An arginine projects from a helix of the target, its charged tip offering hydrogen bonds among hydrophobic neighbours. The target is a rhodanese-like domain-containing protein from Haloferula, possibly a single domain of it, and the binder is an antibody Fv. All structures and effects on binding described here are computed rather than measured.

Target sequence: MPADKLPDPASGFELSVKDVEALAPAIASGELCLVDCREQDEWDFNRITGATLVPLSSFAEAAEQVVNANKPTIVYCHHGIRSMRAASWLRSRGLEQSWSMRGGIDAWSDQIDSAVPKY

Starting Fv: VH: EVQLVQSGAEVKKPGASVKVSCKASGYVFILFSMYWVRQAPGQGLEWIGEINPLNGETNFNEKFKSRATLTVDTSTSTAYLELSSLRSEDTAVYYCAREVPAQYWGQGTLVTVSS VL: DIQMTQSPSSLSASVGDRVTITCKASQNINRFLAWFQQKPGKAPKGLIRSATYLESGVPSRFSGSGSGTDFTLTISSLQPEDFATYYCQQSHRTPITFGQGTKVEIK

This is the structural model for those sequences.
């Protein structure tokens, strides 16, 4: 699914794991940023292919590159709670095309890629 | 540096209410939940509840749900705990705490409930 | 609610001793277990998160192990500044719950 098929940001802050799976070509091409906002120890345990780690603990500083790139951005965490906050913050910084992946990497492991371990 | 600075000690009579403040600095306030925990003299730690500063949503320990109110003021980066219908067993040090990655705690606020 | 049970409730040890404190959860909490140190009159201080991850600035003599229901905090060589009460905390499910504490006294 090309990145230009994303929903209107005004319709909500979340995408399903199926929506994100369909955007894999756009993530791979760099048209769309996939951001993992978990911490380093969580990243060391598992991750979604194509993601960039931008830890919530340093998010305001480390995410400036994400804001400046001005690409559609999907943020995920473990269960989708932290990433909702991160996506909201990105929009407040002017990155209107920011979404949180509903259910996080836990839902991704369950519904998309069972090779990603749960924790 | 992350700091959580709480309001000063309080002395209350049974039946009154108390409101404890927790001013956060050194991080982006809306990115992290704020927890409230208390510790009665000589006792362990007891979780009261949490608030999501992005949307104001709360979760409570059922023990406190009917008497506790958690709020935030995002313009001042301050969280508040209000506990009503105070009893002598509510005498405790009350802490605010932020989780992730390193859990940060306020210095504590002693609330004494006595007649 | 998930009950956290620590043992022992207290212990006495000498400087240089290896100290082991256990924490048992009433149900599976995966790796959502933290250890805290509290000295009299002070707020708790985080030592370990995610069962085994040592917090920044915490001496390497502290270590954590376990997953599921059985967890251990180890102090490999007890120092005078380690006199304190230690708590485990689960964050797998609300309400967040703590162990009852283990008081470590220096002989």
């Amino acid at each position: 699914m090309p990145a230009d098929k994303l929903p209107d940001p005004a319709s909500g802050f979340e995408l399903s794991v199926k929506d994100v799976e369909a955007l894999a070509p756009a993530i791979a091409s760099g048209e769309l940023c996939l951001v993992d906002c978990r911490e380093q120890d969580e990243w060391d345990f598992n991750r979604i292919t194509g993601a960039t780690l931008v830890p919530l603990s340093s998010f305001a500083e480390a995410a400036e590159q994400v804001v400046n790139a001005n690409k559609p951005t999907i943020v995920y965490c473990h269960h989708g709670i932290r990433s909702m906050r991160a996506a909201s913050w990105l929009r407040s910084r002017g990155l209107e095309q920011s979404w949180s992946m509903r259910g996080g990497i836990d839902a991704w492991s369950d519904q998309i890629d069972s090779a990603v371990p749960k924790y | 540096e992350v700091q959580l600075v709480q309001s000063g000690a309080e002395v209350k009579k049974p039946g009154a209410s108390v409101k404890v403040s927790c001013k956060a600095s050194g991080y982006v306030f809306i990115l992290f939940s704020m927890y409230w925990v208390r510790q009665a003299p000589g006792q362990g730690l007891e979780w009261i509840g949490e608030i999501n500063p992005l949307n104001g949503e709360t979760n409570f320990n059922e023990k406190f749900k009917s008497r506790a109110t958690l709020t935030v003021d995002t313009s001042t980066s301050t969280a508040y705990l209000e506990l009503s219908s105070l009893r002598s067993e509510d005498t405790a040090v009350y802490y605010c705490a932020r989780e992730v990655p390193a859990q940060y705690w306020g210095q504590g606020t002693l609330v004494t409930v006595s007649s | 609610d998930i009950q956290m049970t620590q043992s022992p409730s207290s212990l006495s040890a000498s400087v240089g001793d290896r100290v082991t404190i256990t924490c048992k959860a009433s149900q599976n909490i995966n790796r959502f277990l933290a250890w805290f140190q509290q000295k009299p009159g002070k707020a708790p201080k985080g030592l370990i998160r995610s069962a085994t991850y040592l917090e920044s600035g915490v001496p390497s003599r502290f270590s954590g192990s376990g997953s599921g229901t059985d967890f251990t905090l180890t102090i490999s060589s007890l120092q005078p500044e380690d006199f304190a009460t230690y708590y485990c905390q689960q964050s797998h499910r609300t309400p967040i719950t703590f162990g009852q504490g283990t008081k470590v006294e220096i002989k």

Residues are numbered sequentially along each chain, not by an antibody convention. In the starting model, the heavy chain meets that arginine, R85, along with target L56, S57 and W89, while the light chain lies against target D41 and Y119. Each variant is built on the template, the best design up to that point.

## Heavy-chain S33D

Heavy-chain S33, in CDR-H1, hydrogen-bonds to target R85. Variant S33D is predicted to behave as a compromised binder. Although aspartate could in principle pair with arginine, no reliable pose emerges; the larger carboxylate may not fit where the hydroxyl sits.

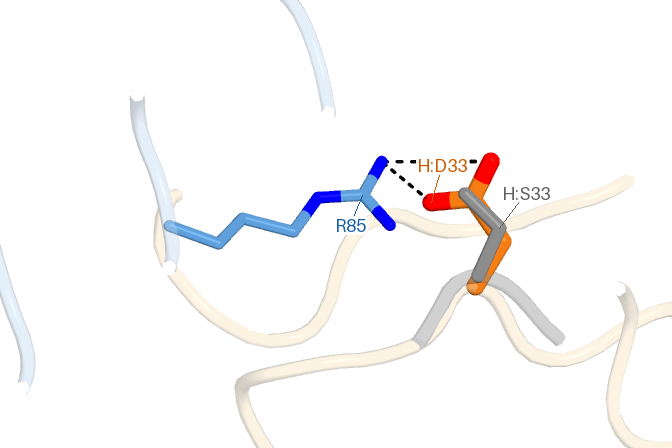
Heavy-chain S33D beside target R85, with the old side chain in gray, the new one in orange and the target in blue. Throughout, dashed lines are the polar contacts of just the one model drawn; the text goes by what most predictions agree on, which may be fewer bonds.

## Heavy-chain V28F/F32M

In CDR-H1, heavy-chain V28 touches target W89, and F32 rests against target L56 and S57. In comparison to the template, the binder carrying V28F/F32M shows a large loss of predicted affinity. Its placement is uncertain, and the cost of added bulk at 28 cannot be separated from that of removing the ring at 32.

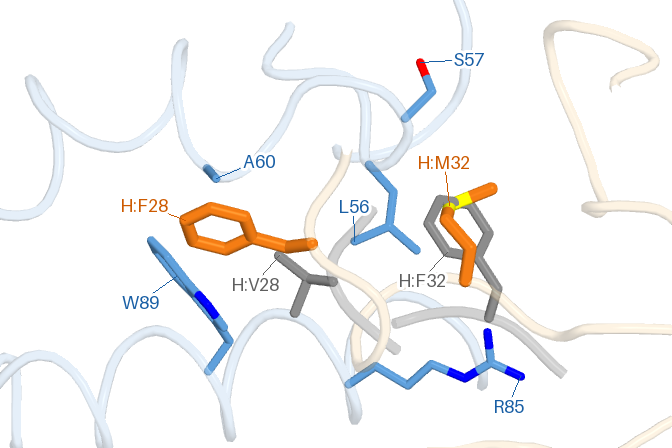
Heavy-chain V28F/F32M with target L56, S57, A60, R85 and W89.

## Heavy-chain N52W

Heavy-chain N52, in CDR-H2, also hydrogen-bonds to target R85. With N52W, the modelled association with the target seems to deteriorate sharply. No dependable contacts can be assigned, but an indole is probably too large for the space beside the arginine.

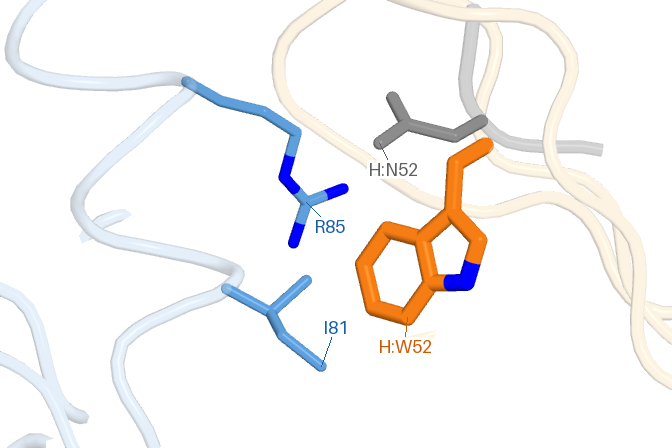
Heavy-chain N52W with target I81 and R85.

## Heavy-chain S33V

Valine replaces the heavy-chain serine whose hydroxyl bonds to target R85. Variant S33V behaves in the calculations as a severely compromised binder. The pose is unresolved; a likely cause is that valine both removes the hydroxyl and puts a branched, nonpolar group next to a charge.

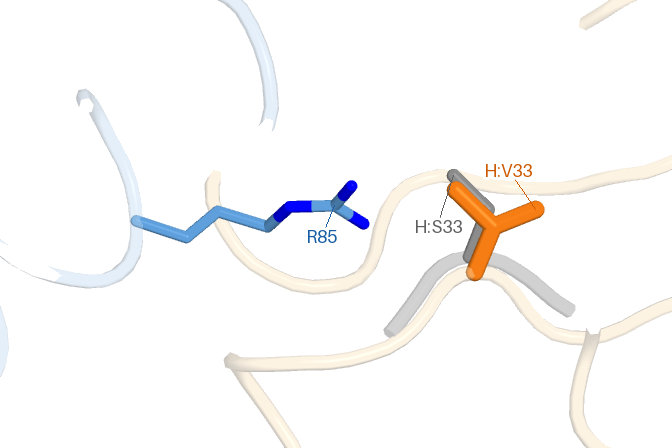
Heavy-chain S33V with target R85.

## Heavy-chain L31Y

Heavy-chain L31, in CDR-H1, nestles among target L56, F59, R85 and W89 and makes a backbone hydrogen bond to R85. Relative to the template, the binder carrying L31Y shows a steep loss of computed affinity. It cannot be placed with confidence, and a long, rigid phenol plausibly fits this hollow less well than leucine.

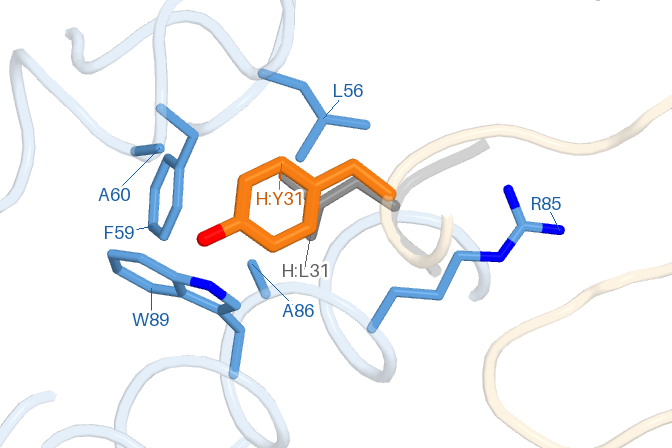
Heavy-chain L31Y, laid onto the earlier design's pose, among target L56, F59, R85 and W89.

## Heavy-chain N52G

This mutation removes the heavy-chain amide that bonds to target R85. With N52G, the predicted association seems to hold, and the template is kept. Glycine only grazes R85 and heavy-chain L31 loses its backbone bond to it, while light-chain R31 gains contact with target F45. The amide thus appears dispensable, which suggests that tryptophan's problem is its size.

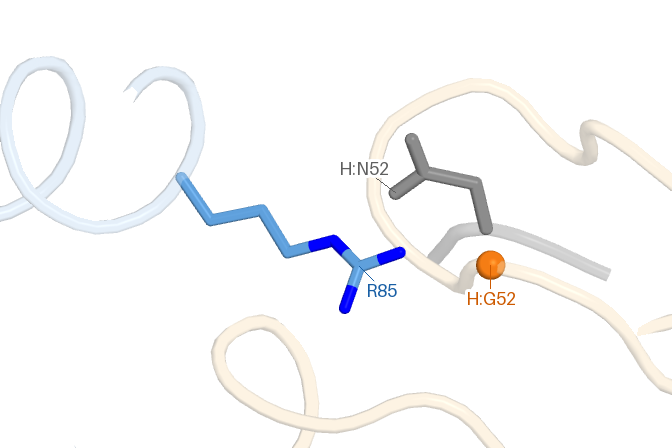
Heavy-chain N52G with target R85.

## Heavy-chain L54M

Heavy-chain L54, in CDR-H2, leans on target R85 and S88. Variant L54M is expected to behave as a compromised binder. There is no trustworthy pose to inspect, though flexible methionine may cover this helical surface less snugly than branched leucine.

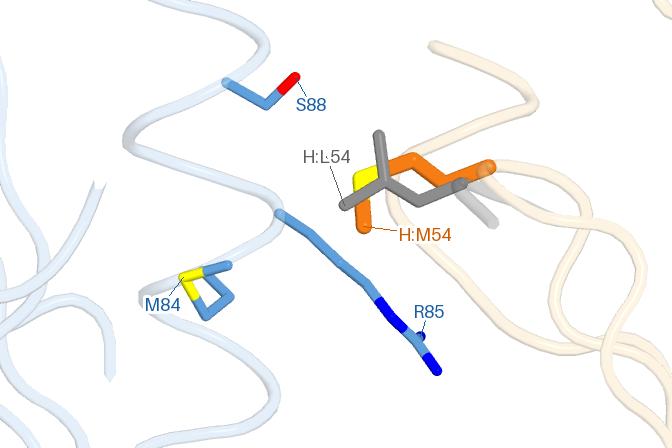
Heavy-chain L54M with target M84, R85 and S88.

## Heavy-chain S33T

Threonine adds a methyl group to heavy-chain S33 and retains the hydroxyl that serine offers target R85. Compared with the template, the binder carrying S33T shows a loss of predicted affinity. Its contacts are uncertain. Since aspartate and threonine both cost less than valine, the position seems to need polarity as well as small size.

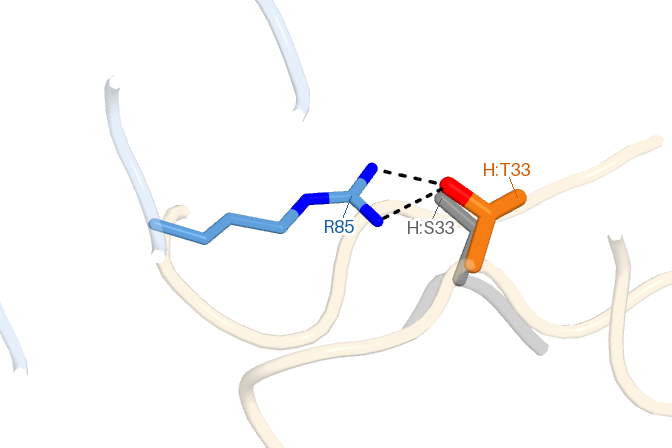
Heavy-chain S33T with target R85.

## Light-chain H92R

Light-chain H92, in CDR-L3, has no consistent contact with the target. With H92R, the modelled association seems to improve, and this variant becomes the template. The arginine just brushes target Y119. Elsewhere, light-chain R31 and R49 settle against target F45 and D41 respectively, and heavy-chain P101 leaves target S57. The benefit may therefore come from a shift across the interface.

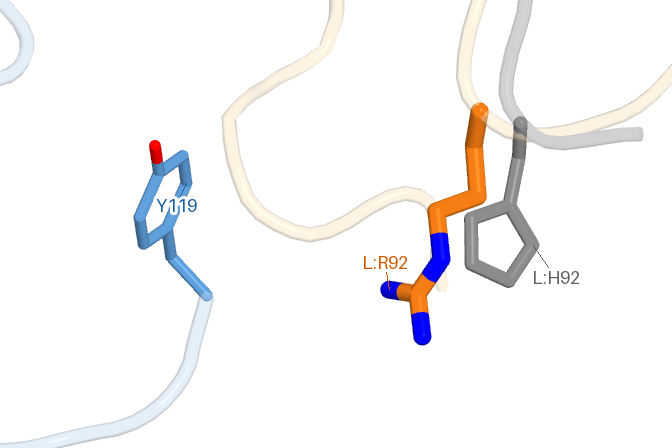
Light-chain H92R with target Y119.

## Light-chain N30I/R31I

In CDR-L1, light-chain N30 touches target Y119 and R31 touches target F45. Variant N30I/R31I is predicted to behave as a greatly improved binder, and both mutations are carried forward. I30 reaches both aromatic rings, whereas I31 has no stable partner. Light-chain Y53 gains a hydrogen bond to target D44, while some packing against target F59, H78 and D41 is lost. Nonpolar side chains probably suit the aromatic patch, although neither mutation can be credited alone.

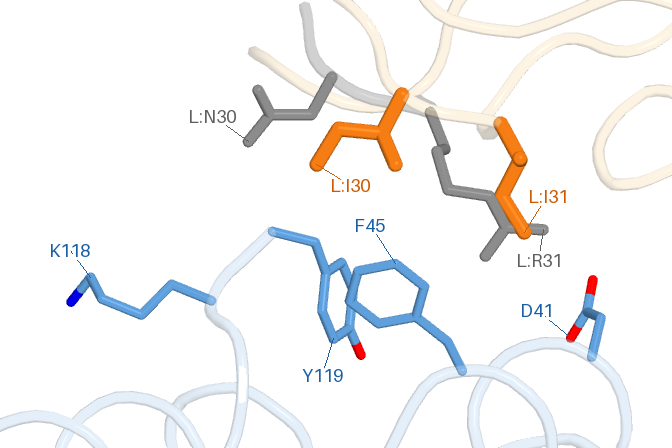
Light-chain N30I/R31I with target D41, F45, K118 and Y119.

## Heavy-chain L31W/light-chain R93Q

Heavy-chain L31 now lies against target L56, R85 and W89, and light-chain R93, in CDR-L3, skims target Y119. Against the template, the binder carrying L31W/R93Q shows a large loss of computed affinity. No convincing pose is found. Crowding at 31 would agree with the tyrosine result, but the lost charge at 93 may contribute.

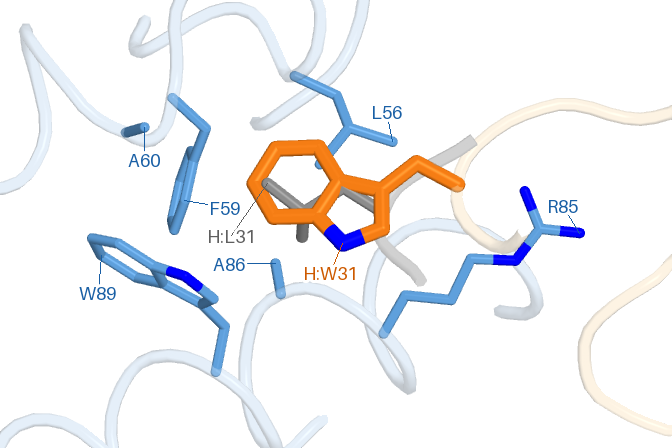
Heavy-chain L31W among target L56, F59, R85 and W89.

## Heavy-chain F32D/light-chain S50R

Heavy-chain F32 covers target L56 and S57, while light-chain S50, in CDR-L2, touches and hydrogen-bonds to target D41. With F32D/S50R, the predicted association seems to deteriorate severely. The new arrangement is undetermined. A charge beside target L56, a long arginine in serine's close position against D41, or both could be responsible.

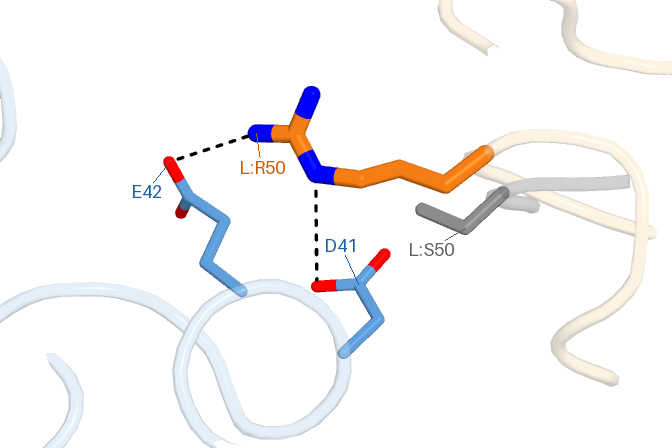
Light-chain S50R with target D41 and E42.

## Heavy-chain L54N/light-chain F32H

In the template, heavy-chain L54 spans target M84, R85 and S88, and light-chain F32, in CDR-L1, meets target Y119. Variant L54N/F32H is modelled as a heavily compromised binder. N54 retains only R85, while H32 keeps Y119 and hydrogen-bonds to its backbone. Packing against target E39, F45 and D41 is lost elsewhere, though heavy-chain L31 regains target F59. Reduced nonpolar contact may outweigh the new bond, but each mutation's share is unknown.

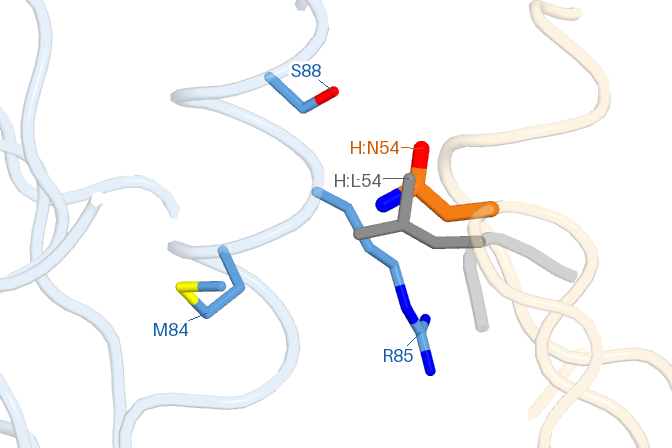
Heavy-chain L54N with target M84, R85 and S88.

## Heavy-chain V28I

Isoleucine lengthens heavy-chain V28, the neighbour of target W89, by one carbon. In comparison to the template, the binder carrying V28I shows a large loss of predicted affinity. Yet I28 keeps W89 and adds target A60, and heavy-chain L31 recovers target F59. The contacts do not explain this result.

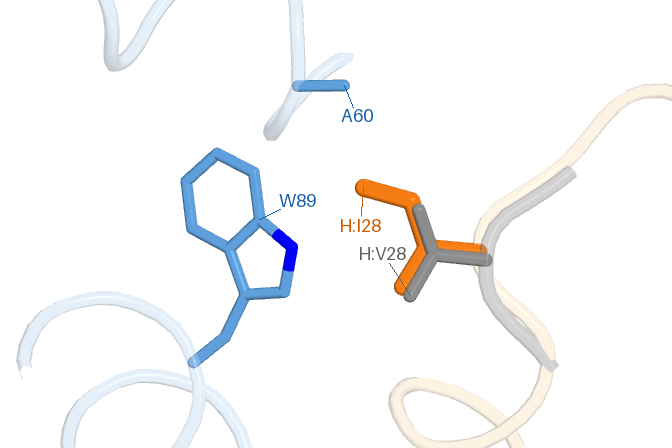
Heavy-chain V28I with target A60 and W89.

## Light-chain F32V

The ring of light-chain F32 sits against target Y119. With F32V, the computed association seems to improve greatly, making this the new template. Valine still touches Y119, and light-chain I31, R49 and Y53 gain packing against target F45, D41 and Q40 respectively, although Y53 gives up its bond to target D44. A smaller nonpolar residue may let the light chain seat more closely.

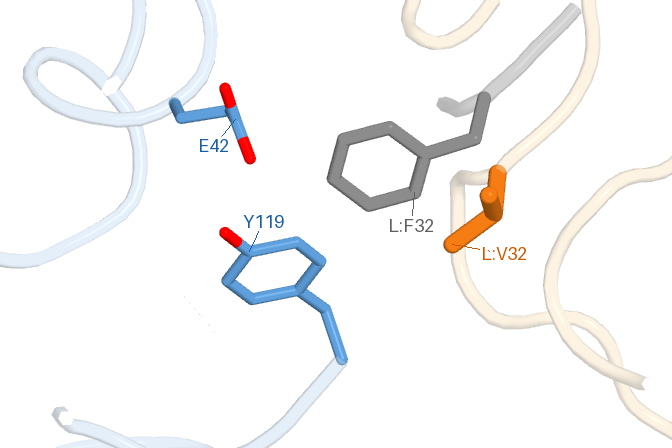
Light-chain F32V with target E42 and Y119.

## Heavy-chain F32Q/light-chain Y53H

Heavy-chain F32 contacts target L56 and S57, and light-chain Y53, in CDR-L2, lies over target Q40 and D41. Variant F32Q/Y53H is predicted to behave as a compromised binder. H53 keeps the same partners, but Q32 makes only glancing contact with target L56, S57 and R85. This points to the missing phenyl ring, without excluding a cost at 53.

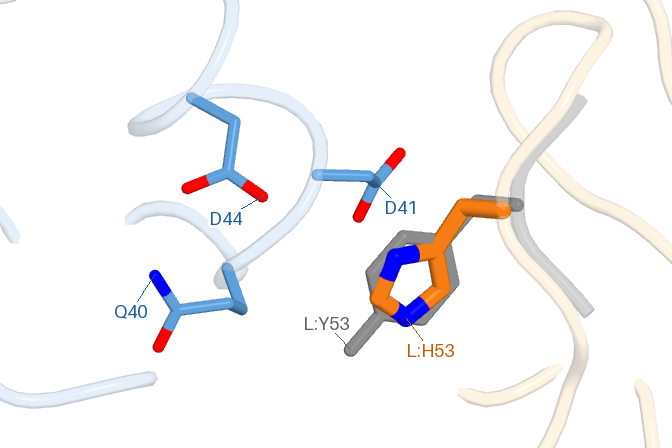
Light-chain Y53H with target Q40, D41 and D44.

## Heavy-chain V28I/L31T

Heavy-chain V28 and L31 share target W89, and L31 also reaches target L56 and R85. Relative to the template, the binder carrying V28I/L31T shows a large loss of modelled affinity. I28 again adds target A60. T31 keeps L56 and the backbone bond but no longer packs against R85 or W89, and heavy-chain L54 loses target S88. Because V28I is very costly alone, the effect of threonine remains uncertain.

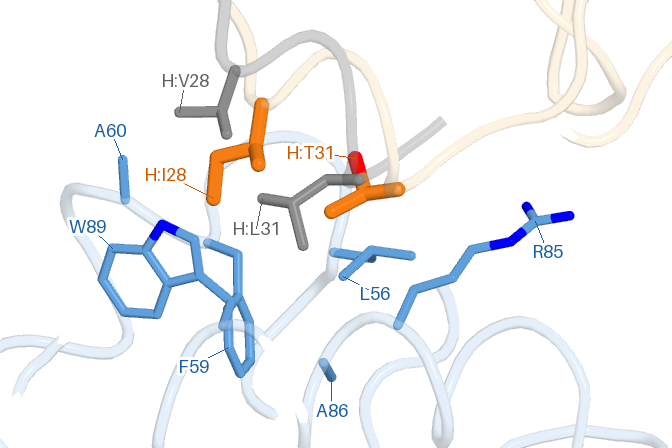
Heavy-chain V28I/L31T with target L56, A60, R85 and W89.

## The resulting design

The best design carries light-chain N30I/R31I/F32V/H92R with an unchanged heavy chain. It is predicted to bind far better than the starting Fv, and its interface is modelled with confidence.

Final Fv: VH: EVQLVQSGAEVKKPGASVKVSCKASGYVFILFSMYWVRQAPGQGLEWIGEINPLNGETNFNEKFKSRATLTVDTSTSTAYLELSSLRSEDTAVYYCAREVPAQYWGQGTLVTVSS VL: DIQMTQSPSSLSASVGDRVTITCKASQNIIIVLAWFQQKPGKAPKGLIRSATYLESGVPSRFSGSGSGTDFTLTISSLQPEDFATYYCQQSRRTPITFGQGTKVEIK

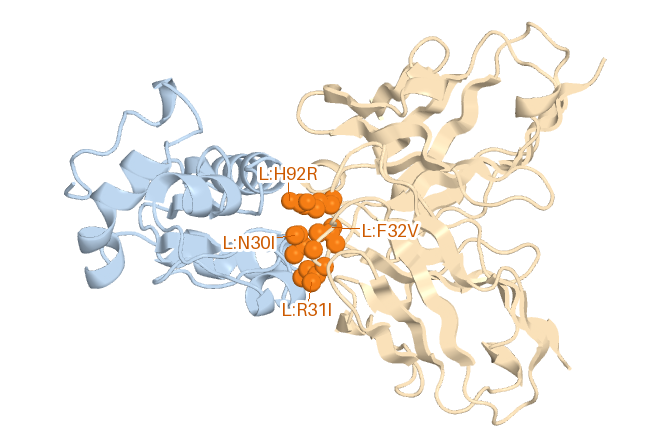
The final complex, with the target in pale blue, the binder in pale orange and the mutated side chains as orange spheres.

Around target R85, the predictions favor a small hydroxyl at heavy-chain S33 and leucines at heavy-chain 31 and 54, with heavy-chain E99 forming a salt bridge to the arginine in the final model. Heavy-chain 52 accepts asparagine or glycine. Nearby, they favor heavy-chain V28 against target W89 and retaining aromatic heavy-chain F32 over target L56 and S57. Added bulk is best avoided in this region, where even the conservative heavy-chain mutations V28I, S33T and L54M lower predicted affinity.

At target F45 and Y119, the predictions favor aliphatic side chains across light-chain 30 to 32, particularly valine over phenylalanine at 32, together with arginine at light-chain 92. Around target D41, the favored design keeps the salt bridge from light-chain framework residue R49, the hydrogen bond from the small light-chain S50, and the aromatic cover of light-chain Y53.